Client: The target is a pyridoxamine 5'-phosphate oxidase-like protein from Nocardia: MSIGLFGDLDGRRRVVDLSTAEAMRLLAGTLFGRVMFTREALPSMCLVNHLVEDDGTVVLRAGLIAPSSGVLRAGQRDVLAYEADEFDPVRYVGWSVVVVGFASVVTDSALLAGYRERLPAWGQSDTFLAIEPSTITGARLVDKSQQSAL

The starting minibinder, 93 residues long, is: MSEEEEMEERFAERKRELFAMKFELRAREREVNRIYIRRLAEARSEEEKERILEEWGRESQEVWERRYEVAGAIAAAMLAQAEFREEMRRRRS

Modelled complex:
Amino acid sequence: MSIGLFGDLDGRRRVVDLSTAEAMRLLAGTLFGRVMFTREALPSMCLVNHLVEDDGTVVLRAGLIAPSSGVLRAGQRDVLAYEADEFDPVRYVGWSVVVVGFASVVTDSALLAGYRERLPAWGQSDTFLAIEPSTITGARLVDKSQQSAL
Amino acid sequence: MSEEEEMEERFAERKRELFAMKFELRAREREVNRIYIRRLAEARSEEEKERILEEWGRESQEVWERRYEVAGAIAAAMLAQAEFREEMRRRRS
Repeated sequence: MSIGLFGDLDGRRRVVDLSTAEAMRLLAGTLFGRVMFTREALPSMCLVNHLVEDDGTVVLRAGLIAPSSGVLRAGQRDVLAYEADEFDPVRYVGWSVVVVGFASVVTDSALLAGYRERLPAWGQSDTFLAIEPSTITGARLVDKSQQSAL
Repeated sequence: MSEEEEMEERFAERKRELFAMKFELRAREREVNRIYIRRLAEARSEEEKERILEEWGRESQEVWERRYEVAGAIAAAMLAQAEFREEMRRRRS
């Protein structure tokens, strides 16, 4: 098995940029991602479920996230990086999307009621974060032998 | 190619490099899991299973730490590009 480290892909793969629209469509079509944060001065990534609103807002169900200052509280905003991906380990192809934006706790009761229905609990979390994307980027890993057929 | 276009291409190239590292680490994660799932299925004692689980945890943590570093680098590159674009907008005003 030939798996390189840091940019040493098996010469038969290529990384192709995604447009913003493609990146948002891929993100919206998936249910889970990882948010990066700091907990007690230690780097952390937490798996959460999400949805994407029509205006591009990314909503997370994320009761255990403690960005930069420990606990993100109502009325407080912080910058978060959120990522989602899919990877086919047999074909060695996939995609990855990263969103960076300001996050805040959702406190509006009508919104919360809707989000509880649309983002089912898979733990004890009852906290919802809304990320307003400042920037989004993504890439697709494709097989060079099939890149022109895409 | 203008200076602005040249810088945008450099940002794009850097991000592609980082995403390549991210995909490679994703592949490594899957391979580590495949190896250790097989070794657990083949283990013949509880002592051997415990040793395998400890090794699996250690290798998984190493991969996870590298994934975190690369994810952070991607976010940093995105923010740097955003800052560059804001600077170019200010220069044009």

Where do they meet?

Consultant: The structures and binding effects here are all predictions, and none of these binders has been made or tested. Two binder helices lie across the target's strands. Helix 1 covers target Ser96 and Thr137 through Leu141, and reaches the acidic Asp17, Glu83 and Asp85. Helix 2 runs from target Pro43, Met45 and Met36 to Val98, Val100 and Thr135.

Client: What does Lys22Asn do? This helix 1 lysine forms salt bridges with target Glu83 and Asp85 and a hydrogen bond to Ser96.

Consultant: The mutant scores below the start, which remains the running best. Asn22 hydrogen-bonds to target Glu83 and Ser96, but a neutral amide probably cannot match a positive charge beside these carboxylates.

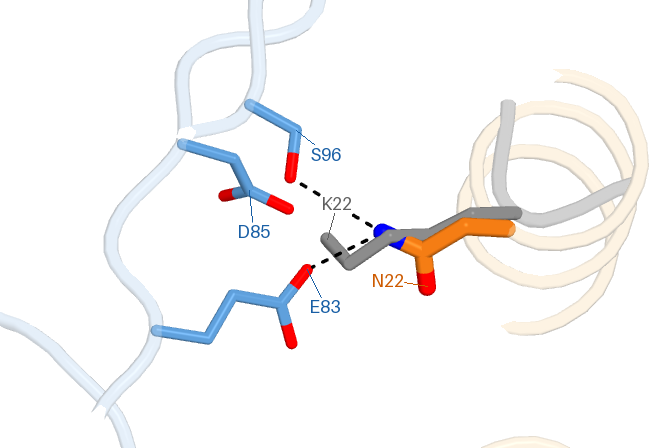
Lys22Asn beside target Glu83, Asp85 and Ser96, with the old side chain gray, the new one orange and target residues blue. Only one of the repeated predictions is pictured each time, with dashes for its possible hydrogen bonds; the discussion ignores those that don't recur across predictions.

Client: And Ala20Leu with Lys22Tyr? Ala20 grazes target Gly7 and Val15, while Lys22 pairs with the acids.

Consultant: The modelled interaction gets much weaker. Leu20 rests against target Val15, and Tyr22 hydrogen-bonds to Glu83 and Asp85. Losing the salt bridges is a plausible cause, though the two replacements are not separated.

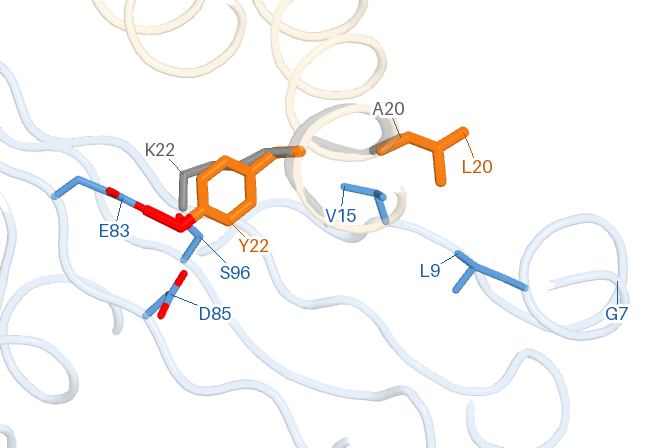
Lys22Tyr and Ala20Leu with target Val15, Glu83, Asp85 and Ser96.

Client: How about Arg26Trp with Arg67Gln? Arg26 in helix 1 touches target Phe87 and pairs with Asp85; Arg67 in helix 2 pairs with Glu83 and Asp85.

Consultant: This is computed to be unfavorable. Trp26 lies against target Asp85, Glu86 and Phe87, while Gln67 makes no lasting contact. The acidic patch again loses positive partners, which may explain the decline.

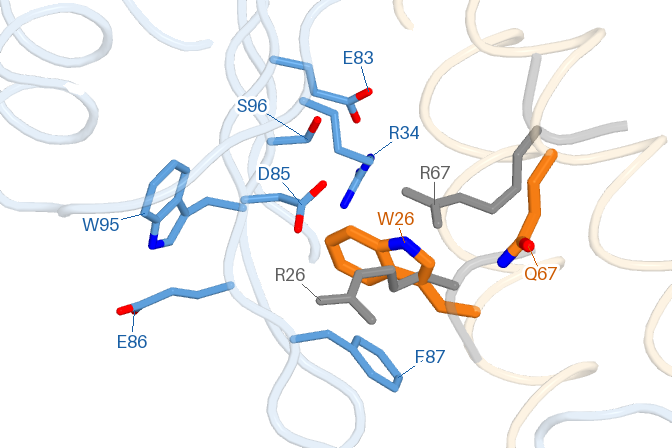
Arg26Trp and Arg67Gln near target Glu83, Asp85, Glu86 and Phe87.

Client: Met78 in helix 2 spans target Val98 through Val100 and Thr135 through Thr137. What happens with Met78Val?

Consultant: It scores below the running best. Val78 reaches only target Thr135 and Thr137, and binder Lys15 loses its hydrogen bond to Thr137. A branched side chain with a low preference for helices may fit this position poorly.

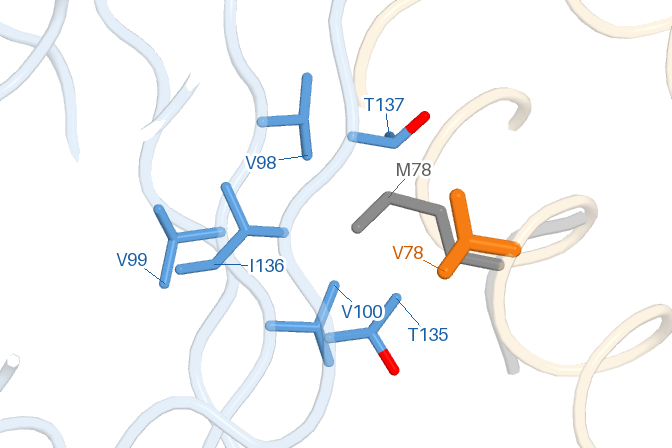
Met78Val against target Val98 through Val100 and Thr135 through Thr137.

Client: What about Met78Ser, at that same patch?

Consultant: The predicted binding is about unchanged, and methionine stays. Ser78 touches only target Thr135, so it covers less than valine yet fares better. Lost contact alone therefore cannot explain the valine result.

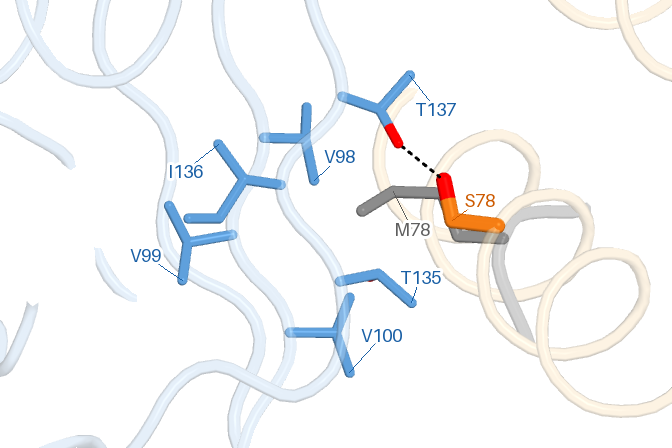
Met78Ser with target Val98, Val100, Thr135 and Thr137.

Client: Take Glu24Asn, Tyr68Ser and Gly72Thr together. Glu24 in helix 1 meets target Gly4 and Leu5. In helix 2, Tyr68 covers target Met36 and Pro43 through Met45, and Gly72 skims Met36.

Consultant: The modelled interaction gets stronger, and all three enter the running best. Asn24 touches target Leu9, Ser68 keeps Pro43 and Ser44, and Thr72 brushes Met36 and Pro43. Binder Trp64 gains contact with target Arg34, while binder Arg67 loses its bridge to Asp85. These mixed changes offer no clear explanation, and no single replacement can take the credit.

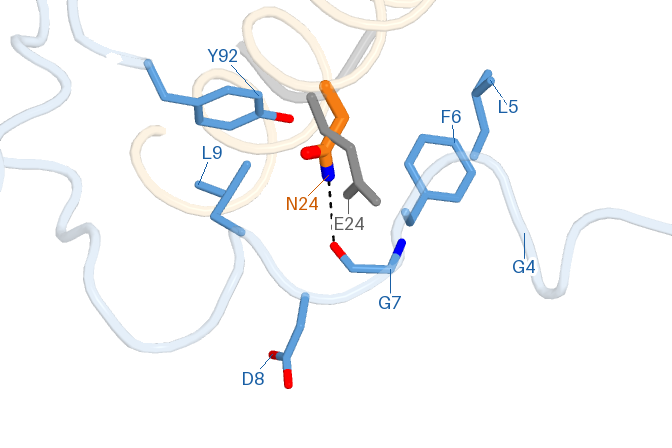
Glu24Asn near target Gly4, Leu5, Leu9 and Tyr92.

Client: What does Phe23Glu do? This helix 1 ring sits on target Gly94 through Ser96 and Ala139 through Leu141.

Consultant: The mutant scores far below the running best, and the binder cannot be placed reliably on the target. The likely problem is exchanging a broad hydrophobic ring for a charge that is costly to bury.

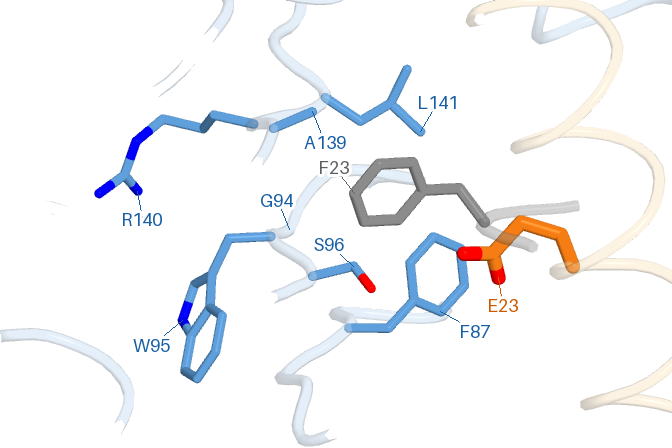
Phe23Glu among target Gly94, Trp95, Ser96, Ala139 and Leu141.

Client: And Arg66Met in helix 2, where the arginine has no regular target partner?

Consultant: It scores level with the running best and is not kept. Met66 has no partner either, which probably explains the indifference, although binder Ser68 picks up target Met45.

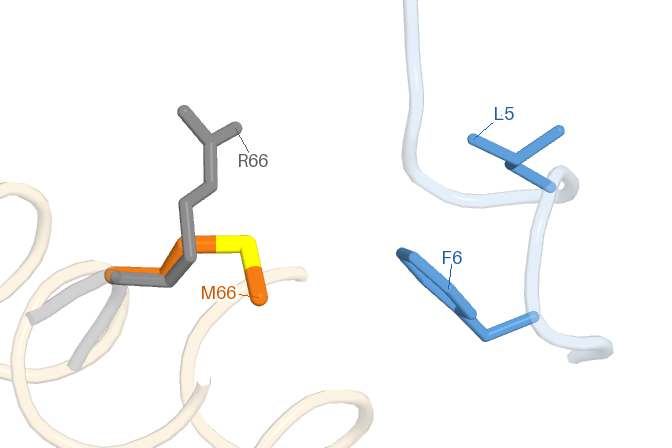
Arg66Met with target Leu5 and Phe6.

Client: How do Ala12Val, Leu25Arg and Arg66Lys fare together? Ala12 in helix 1 just reaches target Asp17, and the other two make no consistent contact.

Consultant: They are computed to be strongly unfavorable. Val12 still only grazes target Asp17, and Arg25 and Lys66 find no stable partners. Binder Arg67 even gains salt bridges to target Glu83 and Asp85, so the contacts do not explain this loss.

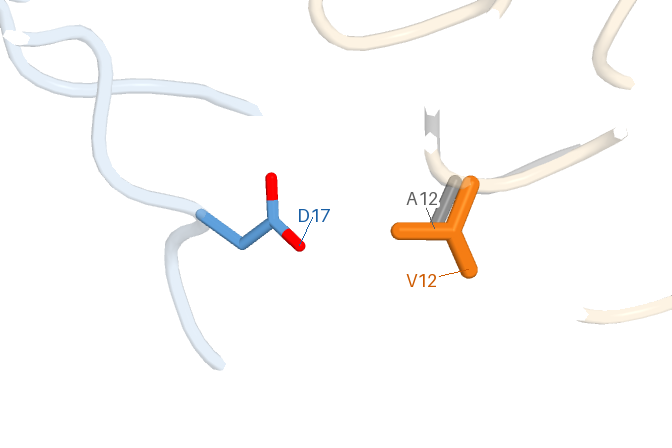
Ala12Val beside target Asp17.

Client: Consider Lys15Asp, Phe19Leu and Arg28Glu, all in helix 1. Lys15 hydrogen-bonds to target Thr137, Phe19 covers target Ser96, Val98 and Thr137 through Ala139, and Arg28 touches target Leu5.

Consultant: The modelled interaction gets far weaker, with no trustworthy arrangement of the complex. Removing the ring could be responsible, as could either charge reversal.

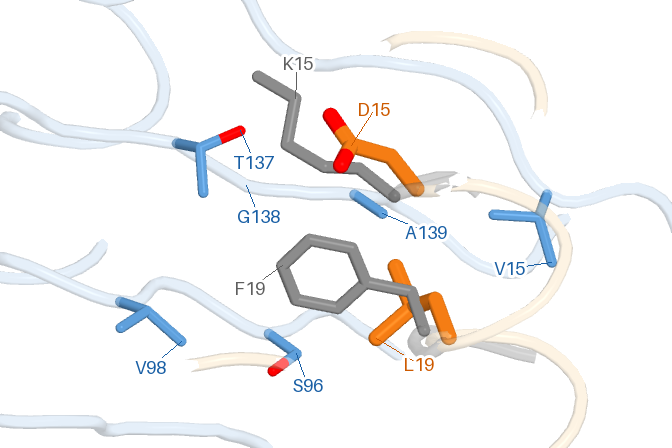
Phe19Leu and Lys15Asp, laid onto the earlier design's pose, with target Ser96, Val98, Thr137 and Ala139.

Client: What about Phe19Tyr with Lys22Arg? Phe19 has those same neighbors, and Lys22 bridges target Glu83 and Asp85, close to target Arg34.

Consultant: This pair scores far below the running best, and its position on the target is uncertain. Both replacements are conservative, but the site may lack room for an added hydroxyl, a bulkier positive group, or both.

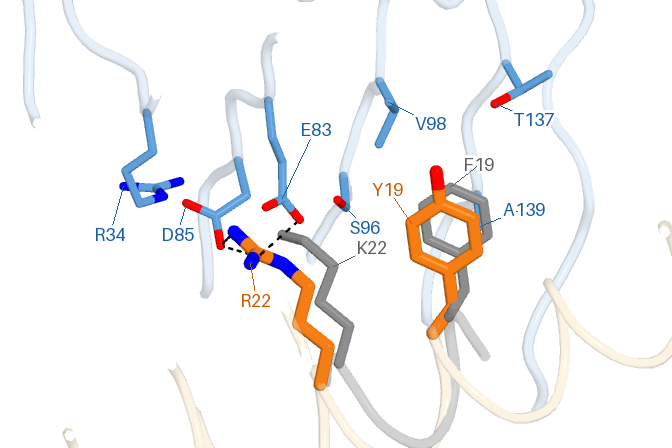
Phe19Tyr and Lys22Arg with target Arg34, Glu83, Asp85, Ser96 and Val98.

Client: Arg30 in helix 1 leans on target Phe87 and Pro89. How does Arg30His compare?

Consultant: It scores above the running best and is carried forward. His30 touches target Pro89, and binder Ser68 gains Met45. A compact, mostly neutral ring may suit this nonpolar edge better than a long charged chain, though the contacts alone do not establish that.

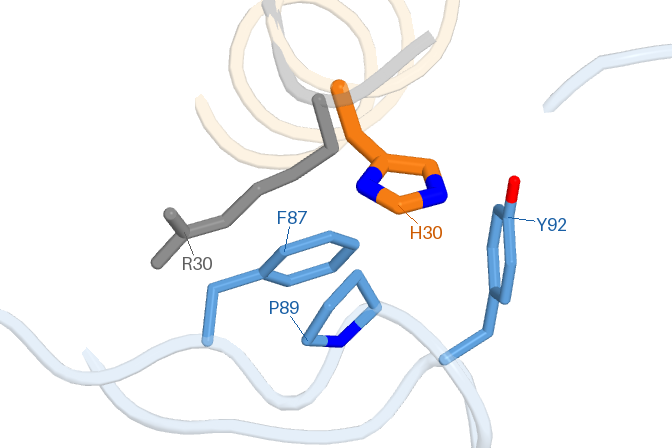
Arg30His beside target Phe87, Pro89 and Tyr92.

Client: And Ala20Leu with Ala71Ile? Ala20 now brushes target Leu5 and Val15, and Ala71 in helix 2 touches target Met36.

Consultant: The pair is computed to be favorable, and both join the running best. Leu20 settles against target Val15, while Ile71 reaches Met36, Met45 and Glu83. New hydrogen bonds link binder Asn24 to target Tyr92 and binder Trp64 to the backbone of target Met45. The larger hydrophobic side chains probably fill space that alanine leaves open, though their shares are unknown. This also suggests that Lys22Tyr is the trouble in the earlier Leu20 mutant.

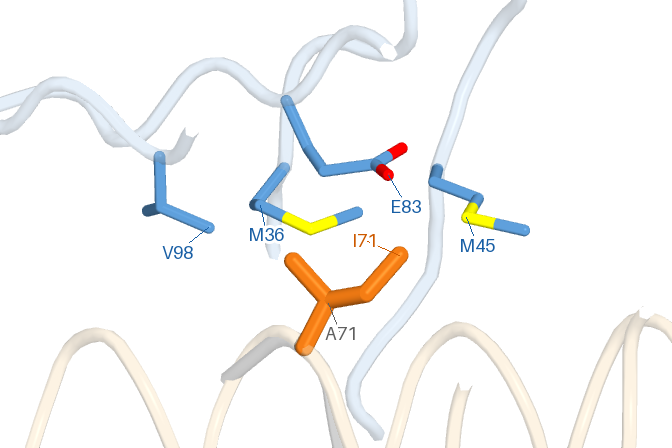
Ala71Ile among target Met36, Met45, Glu83 and Val98.

Client: What does Met78Phe do? The methionine still spans the target strands carrying Val98 and Thr135.

Consultant: The modelled interaction gets weaker. Phe78 keeps target Thr135 through Thr137 but loses Val98 through Val100, and binder Ile71 loses Met45. Since serine is tolerated and valine is not, awkward shape seems a likelier cause than reduced coverage.

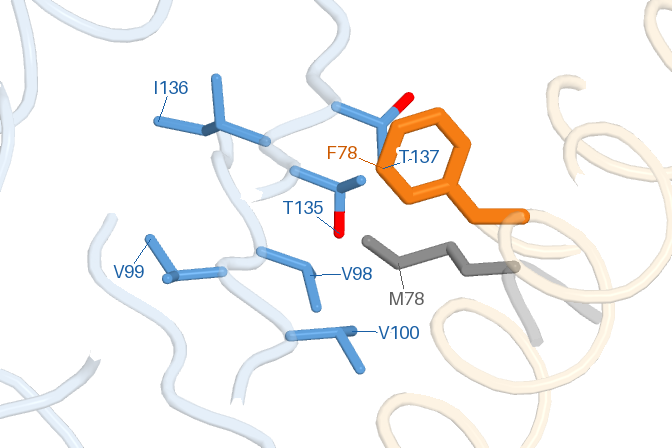
Met78Phe against target Val98 through Val100 and Thr135 through Thr137.

Client: How about Arg66Lys with Glu69Phe? These helix 2 residues only skim target Met1 and Pro43, respectively.

Consultant: The prediction hardly moves, and neither is kept. Lys66 has no lasting contact and Phe69 still only skims target Pro43, so both probably lie too far out to contribute.

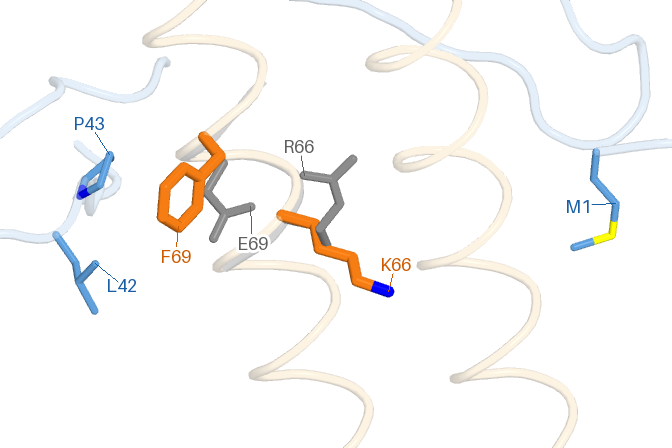
Glu69Phe and Arg66Lys with target Met1, Leu42 and Pro43.

Client: What about Phe19Arg, replacing the ring that lies over target Ser96, Val98 and Thr137 through Ala139?

Consultant: That is computed to be strongly unfavorable. Arg19 forms a salt bridge with target Asp17, hydrogen-bonds to Thr137 and touches Val15 and Ala139, but leaves Ser96, Val98 and Gly138. Binder Lys15 and Arg16 also lose contacts. The new polar bonds apparently cannot repay the loss of the ring's packing.

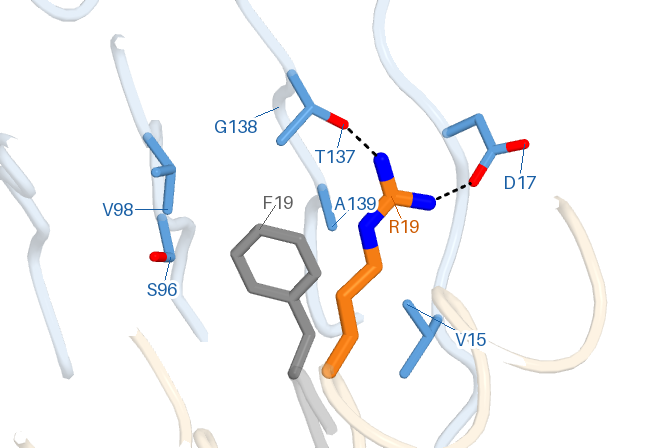
Phe19Arg with target Val15, Asp17, Val98, Thr137 and Ala139.

Client: And Arg66Met on the present running best, where the arginine grazes target Met1?

Consultant: It again scores about the same and is left out. Met66 makes no persistent contact, consistent with a peripheral position.

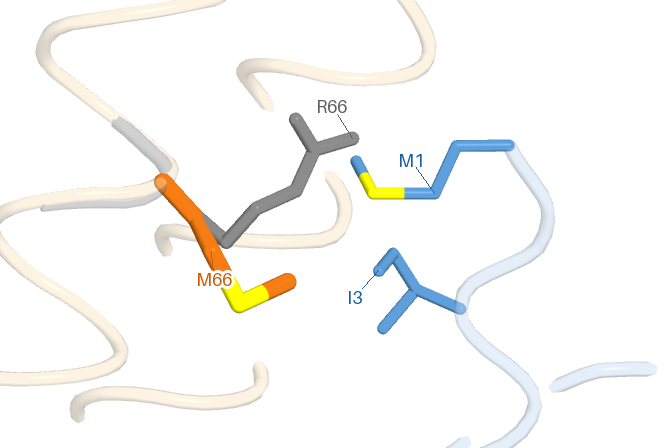
Arg66Met near target Met1 and Ile3.

Client: What happens with Glu31Leu and Ser68Glu? Glu31 in helix 1 touches target Phe6, and Ser68 touches target Ser44 and Met45.

Consultant: The modelled interaction holds about steady, so the running best stands. Leu31 keeps target Phe6, and Glu68 meets Pro43 and Met45. Binder Arg34 gains target Phe6, while binder Ile71 loses Met45 and binder Thr72 loses Pro43, so gains and losses may cancel.

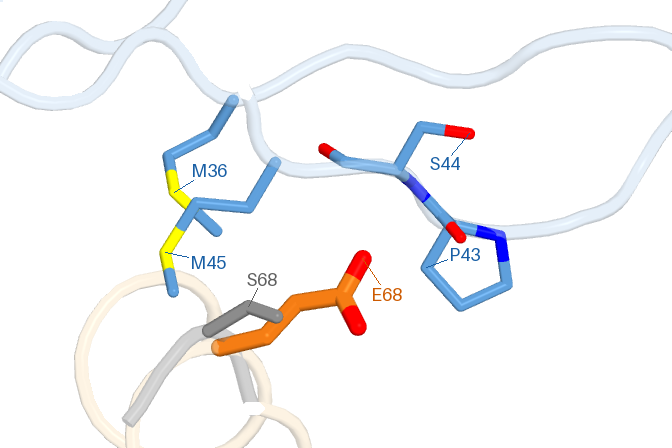
Ser68Glu beside target Met36, Pro43, Ser44 and Met45.

Client: Which design is the best overall?

Consultant: The one carrying Ala20Leu, Glu24Asn, Arg30His, Tyr68Ser, Ala71Ile and Gly72Thr. It scores far above the start, and its interface is predicted with confidence. Its sequence is: MSEEEEMEERFAERKRELFLMKFNLRAREHEVNRIYIRRLAEARSEEEKERILEEWGRESQEVWERRSEVITAIAAAMLAQAEFREEMRRRRS

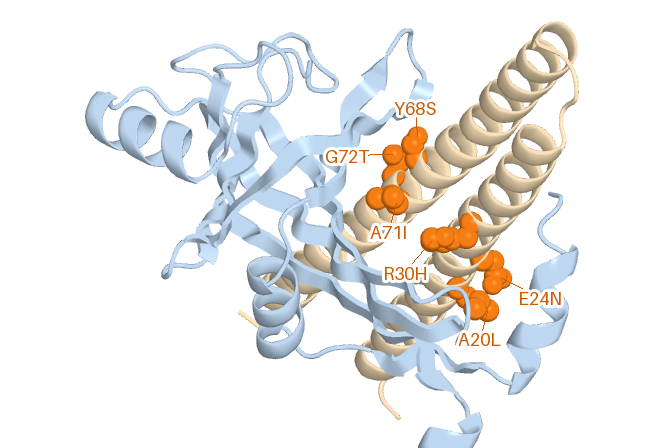
The whole final complex, with the target pale blue, the binder pale orange and side chains that differ from the start as orange spheres.

Client: So what does this target want from a binder?

Consultant: The predictions favor phenylalanines at binder positions 19 and 23, lying on the target strands around Ser96 and Ala139. Beside them, they favor lysine at 22 to pair with target Glu83 and Asp85. The best design also keeps Arg26 against target Asp85, Arg16 against Asp17 and Lys15 against Thr137, though none of these is examined alone.

Around that center, they favor hydrophobic bulk from Leu20 and Ile71 as a pair, facing target Val15 and the Met36 and Met45 patch, and histidine at 30 by target Pro89. Binder Asn24, Ser68 and Thr72 are supported only as a group. Position 78 accepts flexible methionine or small serine better than valine or phenylalanine.

They argue against putting a charge at 19 or 23, removing positive partners from the target's acidic patch, and assuming that conservative replacements at 19 and 22 are harmless together. The replacements tried at the peripheral positions 66 and 69 bring no predicted gain.